# Residue changes in a nanobody designed against an Atta Spaetzle domain-containing protein

The target was a Spaetzle domain-containing protein from Atta, or possibly one domain of it: MLAKNSSLLHYAYEDVIALSPRLDNEEEPLCLSMERLIRPKTAINVKNQWMYIVQAGKNFFQSIRIEACKEQDGKCRMIDNFAEGYVTMCKQKYIYRELSAISEGGEIVRDYFRLPASCCCHVQFQAIEEKARIRSIS

The starting binder was a 115-residue nanobody: QVQLQESGGGLVQAGGSLRLSCAVSGITFSGYDYYWYRQAPGKQRELVAIISPTGATKYADSAKGRFTISRDNTKNTVYLQMDNLKPEDTAVYYCNARTYINNYWGQGTQVTVSS

A model of the two together, with the target as the first chain:
């Protein structure tokens, strides 16, 4: 019931437009992604703090091109029968972009913010000892 | 089949505490931002707290100092610890999981604070 409500307007960002993925005619991606132009309302800076991003309405917008994985941590496409002990997975990669934001004191400041940049296929060795070590640590 | 299942709501006297849980399945838990929202009868839904994959948190002014959001990636569960509860905190509390392209809601859990 509530999933049908337009209360989804409480976004961390405002979409400007959805961009069509540009693919080379000769190449296919191992990880599917969605490219968007967004106007972030909040973002996380290098100090791991949420900040409000300046979006001045009519005259000033801070639009950022992002690329988000469609299926983060999903298996990479087209790669079967990979080497024993190795797995493939799609990872969301981030980059820092400089944006104007609002400090706790209400002043406009420049800071660096973590934004999704690409979706890349990663290969990871997954041995039994690694799984046992992860269980014992947690 | 994505599921966000809230629990831990109920009736509590003013000044008391509750801990809400949101058990998450059907998605990669660690990759999502998690939100708690609440909605009292006749009022607009309002944000209570946010927690990012990196552990960054943000709280509504009404929740600061009394509520704590946390996440446990090994249990695929998000928590909202609510202390010093007031009658104004009476609402249905919703868990929400978000990425830049996905948005999933739980069914909600009722919290009722009596004076």

The site spanned several target strands and neighbouring loops. The binder's CDR2 loop lay against target N48, W50 and Y52, while CDR3 reached target Y11, Y13, M34, R36, I38, I66 and P116. Numbering is sequential along each chain and follows no antibody scheme. All structures were predicted, and every effect on binding was judged from a model's assessment of the interface, not measured.

## G31L/I50M/S52D

In the starting binder, G31 grazed target Q72, and I50 and S52 rested on target W50. G31L/I50M/S52D ranked far lower and could not be placed reliably. A new charge beside the tryptophan may have been unfavourable, although no change was tested alone.

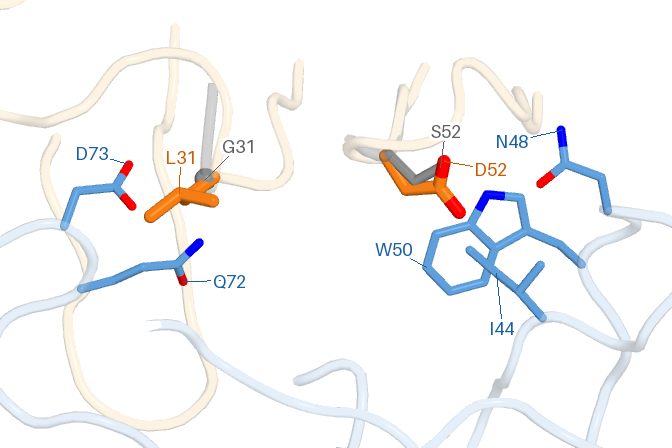
G31L and S52D overlaid on the earlier pose near target W50 and Q72, with old side chains gray, new ones orange and target residues blue. These views use one predicted model apiece and draw its polar contacts as dashes; the text goes by what most predictions agree on, which may be fewer bonds.

## G31T/A56I/R98Y

G31T/A56I/R98Y again replaced the glycine near target Q72, along with an alanine that touched target N48 and an arginine lying on target Y11. The variant outperformed the start in silico and became the best design so far.

Binder I56 kept the alanine's backbone hydrogen bond to target W50 and packed against I44, N48 and W50, suggesting that the larger hydrophobic side chain covered this patch better. Binder Y98 met target A12 and Y13, while T31 only brushed target D73. The pose shifted, bringing binder Y35 onto target A12 and binder L47 onto target Y52, while losses included the hydrogen bond from binder T54 to target N48.

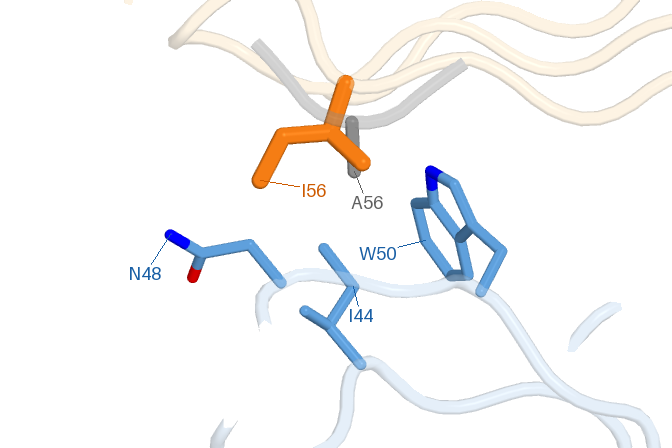
A56I beside target I44, N48 and W50.

## D33F/I56L/T57W

D33F/I56L/T57W centred on target W50, which binder D33 and I56 contacted and T57 skimmed. It was predicted to impair binding severely, and no dependable pose emerged. Two added aromatic rings may have crowded the tryptophan.

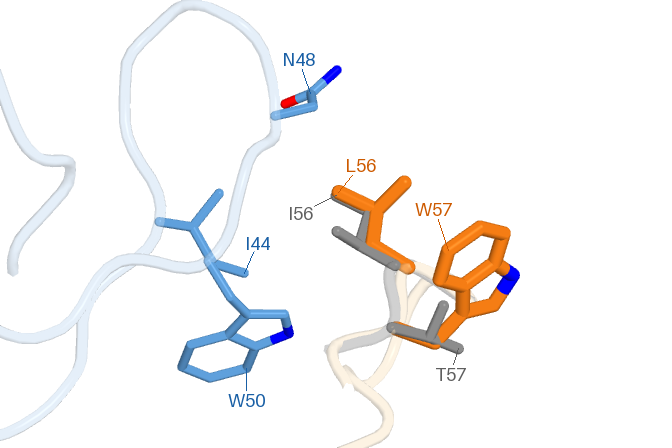
I56L and T57W superimposed on the earlier pose, with target I44, N48 and W50.

## T31R/D33L/Y35L

Binder T31 lay near target D73, D33 on target W50 and Y35 on target A12. With T31R/D33L/Y35L, the design scored far below the best so far, and its placement was uncertain. The leucines removed polar groups and an aromatic ring that perhaps supported the binding face.

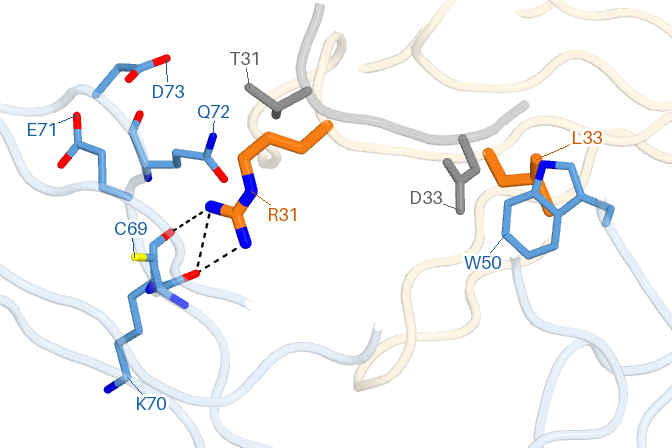
T31R and D33L with target W50, Q72 and D73.

## T31E/D33E/Y98D

T31E/D33E/Y98D put acidic side chains where the binder had brushed target D73 and contacted W50, A12 and Y13. It underperformed badly in silico, leaving no trustworthy contacts. Aspartate, which is costly to strip of water, may have been a poor substitute for the tyrosine ring.

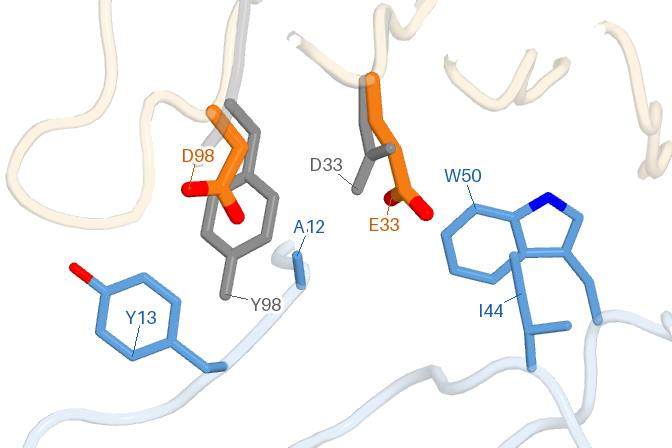
Y98D and D33E set on the earlier pose near target A12, Y13 and W50.

## K58R/T99L/I101Y

Before K58R/T99L/I101Y, the lysine lay along target W50 and Y52, the threonine grazed target Y13, and the isoleucine met target M34, A68 and K70. The variant ranked far lower, with no credible pose. Tyrosine was possibly too bulky for position 101.

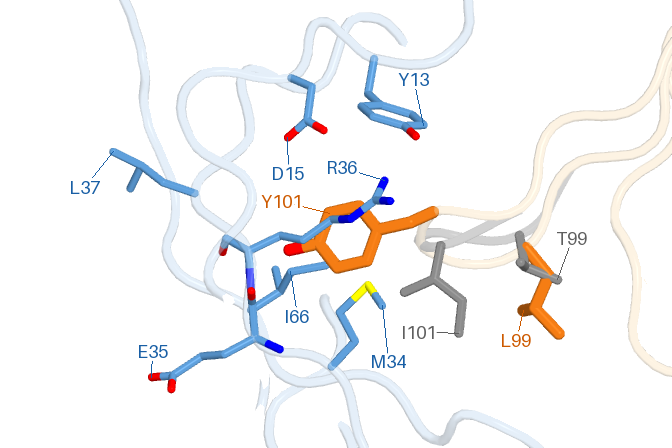
I101Y and T99L overlaid on the earlier pose, with target Y13, M34 and R36.

## Y35S/Y98F/Y100R

Y35S/Y98F/Y100R replaced three binder tyrosines. Y35 touched target A12, Y98 touched target A12 and Y13, and Y100 sat against target I38, I66 and P116 with a backbone hydrogen bond to R36. Predicted binding diminished sharply, and the complex was poorly defined. Arginine probably suited the nonpolar patch around position 100 badly.

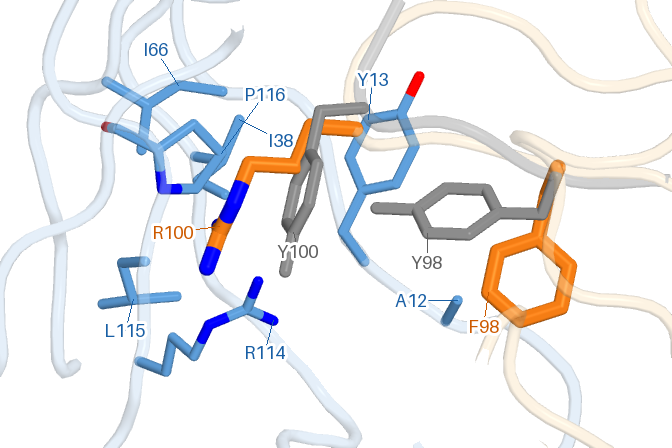
Y100R and Y98F placed on the earlier pose beside target Y13, I38, I66 and P116.

## I56Y/K58N/Y100S

I56Y/K58N/Y100S altered both the CDR2 contacts with target I44, N48, W50 and Y52 and the CDR3 contacts with target I38, I66 and P116. It scored far below the best design so far and found no convincing position. Serine would leave the tyrosine's hydrophobic partners uncovered, which may have contributed.

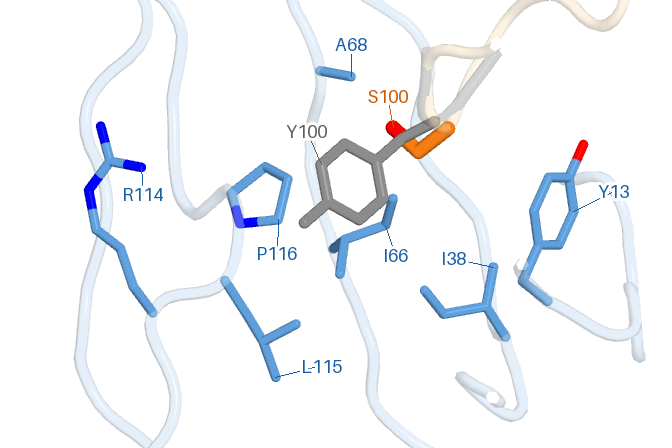
Y100S superimposed on the earlier pose near target I38, I66 and P116.

## Y35L/Y98M/I101Q

The tyrosines replaced in Y35L/Y98M/I101Q together covered target A12 and Y13, and the isoleucine met target M34, A68 and K70. The variant ranked much lower, without a reliable pose. Losing two rings while making a hydrophobic contact polar may have cost too much packing.

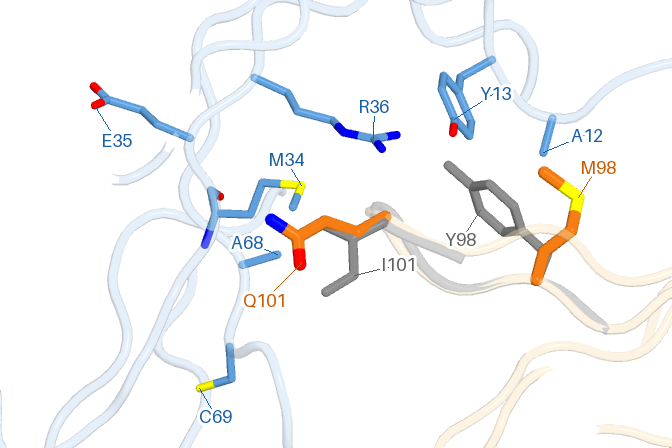
Y98M and I101Q laid over the earlier pose, with target A12, Y13, M34 and A68.

## D33N/S52I/I56R

All three residues changed in D33N/S52I/I56R touched target W50, with I56 also reaching target I44 and N48. The changes were predicted to impair binding greatly, and the binder's position was unresolved. Bulk at position 52 or charge at 56 could have disturbed the fit around the tryptophan.

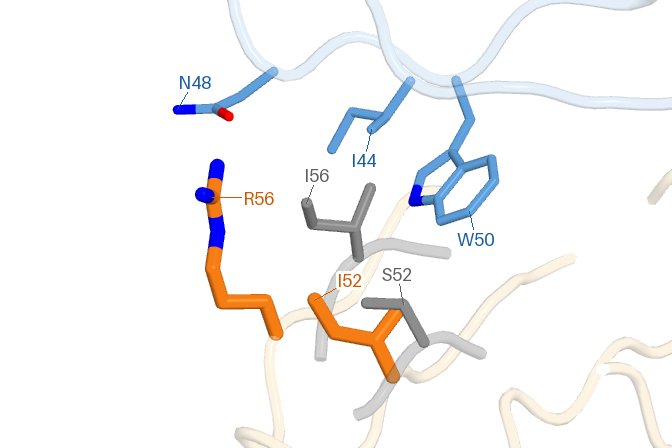
I56R and S52I with target I44, N48 and W50.

## K58M/Y98Q/I101L

K58M/Y98Q/I101L changed the lysine on target W50 and Y52, the tyrosine on target A12 and Y13, and the isoleucine on target M34, A68 and K70. It scored above the best design so far, and all three changes were carried forward.

Binder M58 kept both aromatic partners, as might be expected of a long, flexible chain resembling lysine's. Q98 lay on target Y11, and L101 contacted target M34, R36 and A68. Binder Y100 regained target Y13 and binder N103 reached target Y11, although binder L47 left target Y52. Leucine's different branching may have seated CDR3 better, but its share was not isolated.

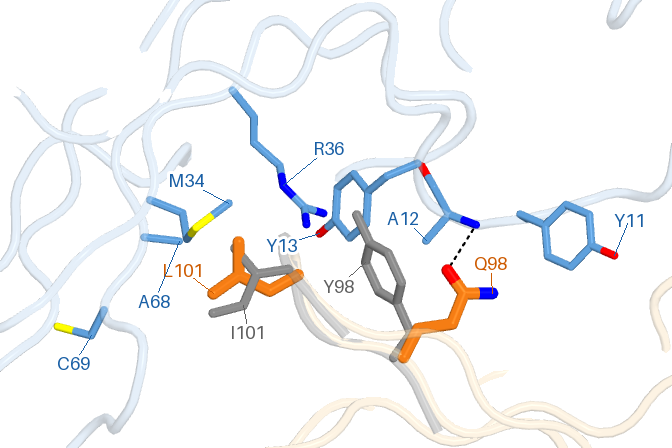
I101L and Y98Q with target Y11, M34, R36 and A68.

## D33N/Y100I/L101Y

In the updated binder, D33 touched target W50, Y100 lay among target Y13, I38, I66, L115 and P116, and L101 met target M34, R36 and A68. D33N/Y100I/L101Y underperformed heavily in silico and gave no dependable complex. The adjacent CDR3 sites may not have tolerated exchanging their aromatic and aliphatic side chains.

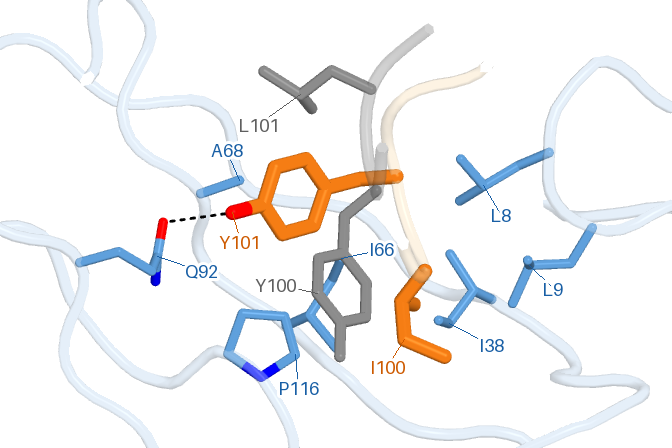
Y100I and L101Y with target I38, I66, A68 and P116.

## D33A/S52H/L101F

D33A/S52H/L101F replaced two neighbours of target W50 and the leucine against target M34, R36 and A68. It ranked far lower, and its pose was doubtful. Positions 52 and 101 perhaps lacked room for rings.

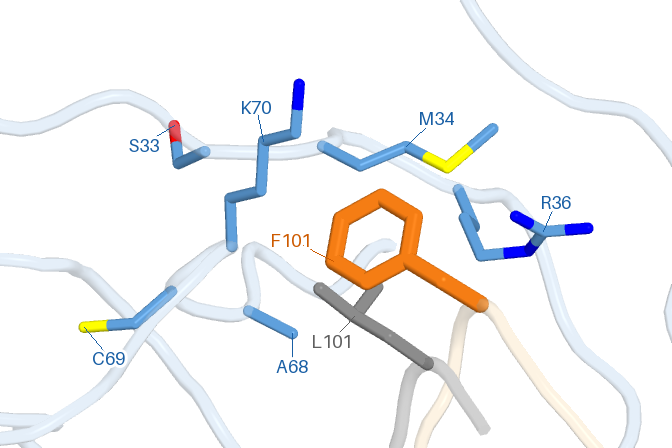
L101F beside target M34, R36 and A68.

## S52T/Y100R/L101F

S52T/Y100R/L101F affected the serine on target W50 and the CDR3 pair spanning target M34, R36, I38, I66 and P116. Binding was predicted to diminish greatly, with no clear placement. Although the serine change was modest, the other two plausibly brought charge and excess bulk to a largely nonpolar surface.

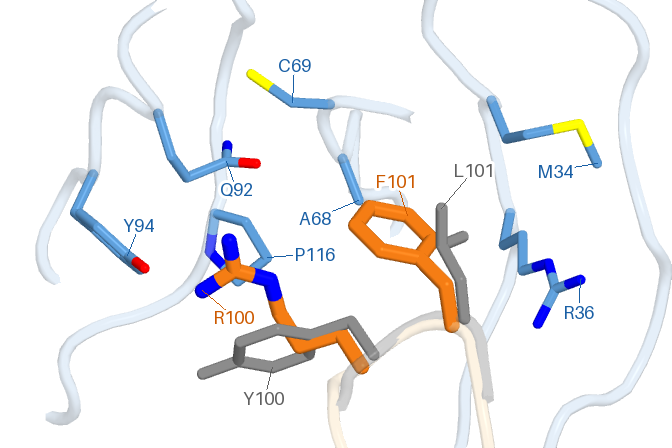
Y100R and L101F overlaid on the earlier pose near target M34, R36 and P116.

## D33M/Q98Y/Y100W

Binder D33 contacted target W50, Q98 contacted target Y11, and Y100 covered the patch around target I66. D33M/Q98Y/Y100W scored below the best design so far.

M33 still touched target W50, and W100 retained target I38, I66, L115 and P116 but lost Y13 and the backbone hydrogen bond to R36. Y98 found no consistent partner, while binder Y37 and N103 lost target H10 and Y11, respectively. The larger ring seemed to fit the patch, but the changes together apparently loosened contact with the target's H10 loop.

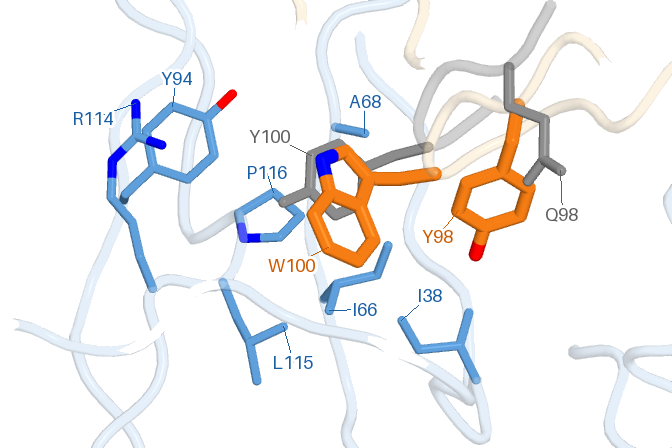
Y100W and Q98Y with target I38, I66, L115 and P116.

## M58K/Q98Y/T99N

M58K/Q98Y/T99N reverted the methionine on target W50 and Y52 and the glutamine on target Y11, and replaced a threonine that skimmed target Y13. It was predicted to improve binding and became the best design so far.

Binder K58 lay against both rings and hydrogen-bonded to the backbone of target W50, a bond that methionine had not made. Y98 returned to target A12 and Y13. As the pose shifted, binder Y37 and L47 took over target Y11 from binder N103 and W105. N99 had no persistent target contact, so the contacts did not explain any contribution it made.

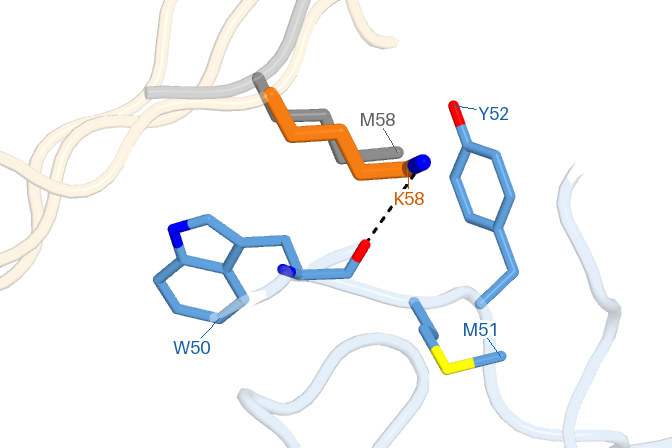
M58K beside target W50, M51 and Y52.

## D33S/K58R/Y98T

D33S/K58R/Y98T changed the aspartate on target W50, the lysine on target W50 and Y52, and the tyrosine on target A12 and Y13. The variant ranked lower. Arginine preserved the lysine's contacts, and binder Y100 gained a hydrogen bond to the backbone of target T42. However, S33 only grazed target W50 and T98 lost target Y13, so reduced packing was a likely cause.

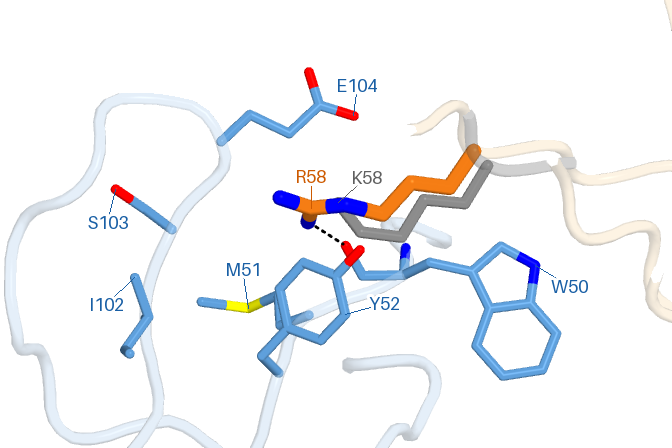
K58R beside target W50, M51 and Y52.

## T57L/K58I/Y59W

Of the residues replaced in T57L/K58I/Y59W, T57 brushed target W50, K58 engaged target W50 and Y52, and Y59 had no stable target partner. The variant scored far below the best design so far and lacked a reliable pose. Isoleucine's shorter, branched chain may have fitted the rings poorly, or its new neighbours may have distorted CDR2.

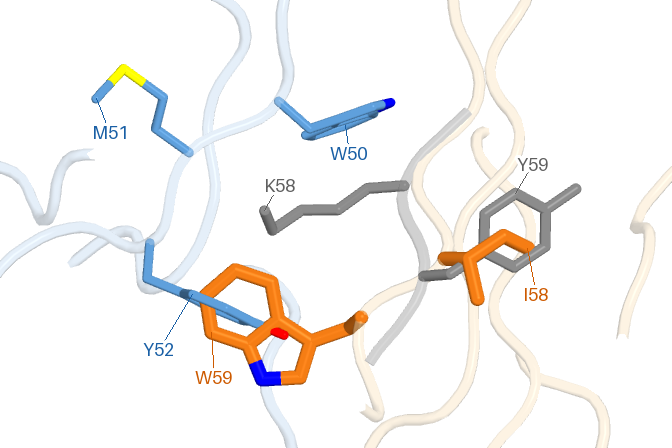
K58I and Y59W superimposed on the earlier pose near target W50 and Y52.

## G31T/A56I/R98Y/T99N/I101L

The best design overall came from the M58K/Q98Y/T99N variant and carried five net changes: QVQLQESGGGLVQAGGSLRLSCAVSGITFSTYDYYWYRQAPGKQRELVAIISPTGITKYADSAKGRFTISRDNTKNTVYLQMDNLKPEDTAVYYCNAYNYLNNYWGQGTQVTVSS

It ranked far higher than the start, although its interface was predicted with only moderate confidence.

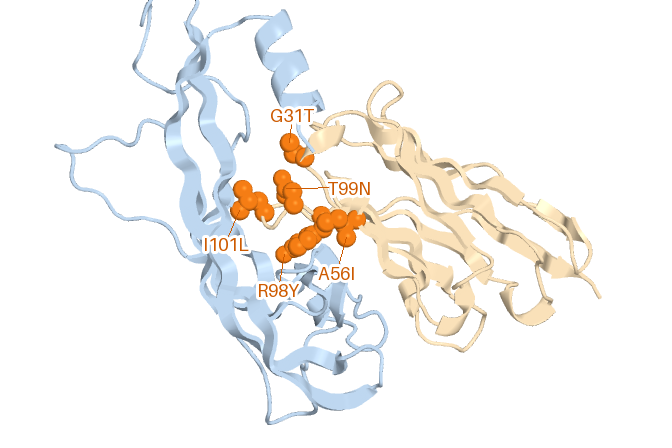
The final complex, with the target pale blue, the binder pale orange and side chains that differ from the start as orange spheres.

Because changes came in groups, the preferences at individual positions remained inferences. Around target W50, the predictions favoured a binder with isoleucine at 56, a small serine at 52, and D33 and I50 retained. Position 58 accepted a long, flexible chain across target W50 and Y52, where lysine also supplied a hydrogen bond.

In CDR3, the predictions favoured tyrosine at 100, near target P116, and an aliphatic residue such as leucine at 101, against target M34, R36 and A68. Binder tyrosines 35, 37 and 98 covered the target stretch from H10 to Y13, although glutamine was also accommodated at 98.

The choices to avoid were those found only in variants that ranked far lower, notably larger residues at 52, replacement of Y35, non-aromatic residues at 100, and aromatic or polar residues at 101.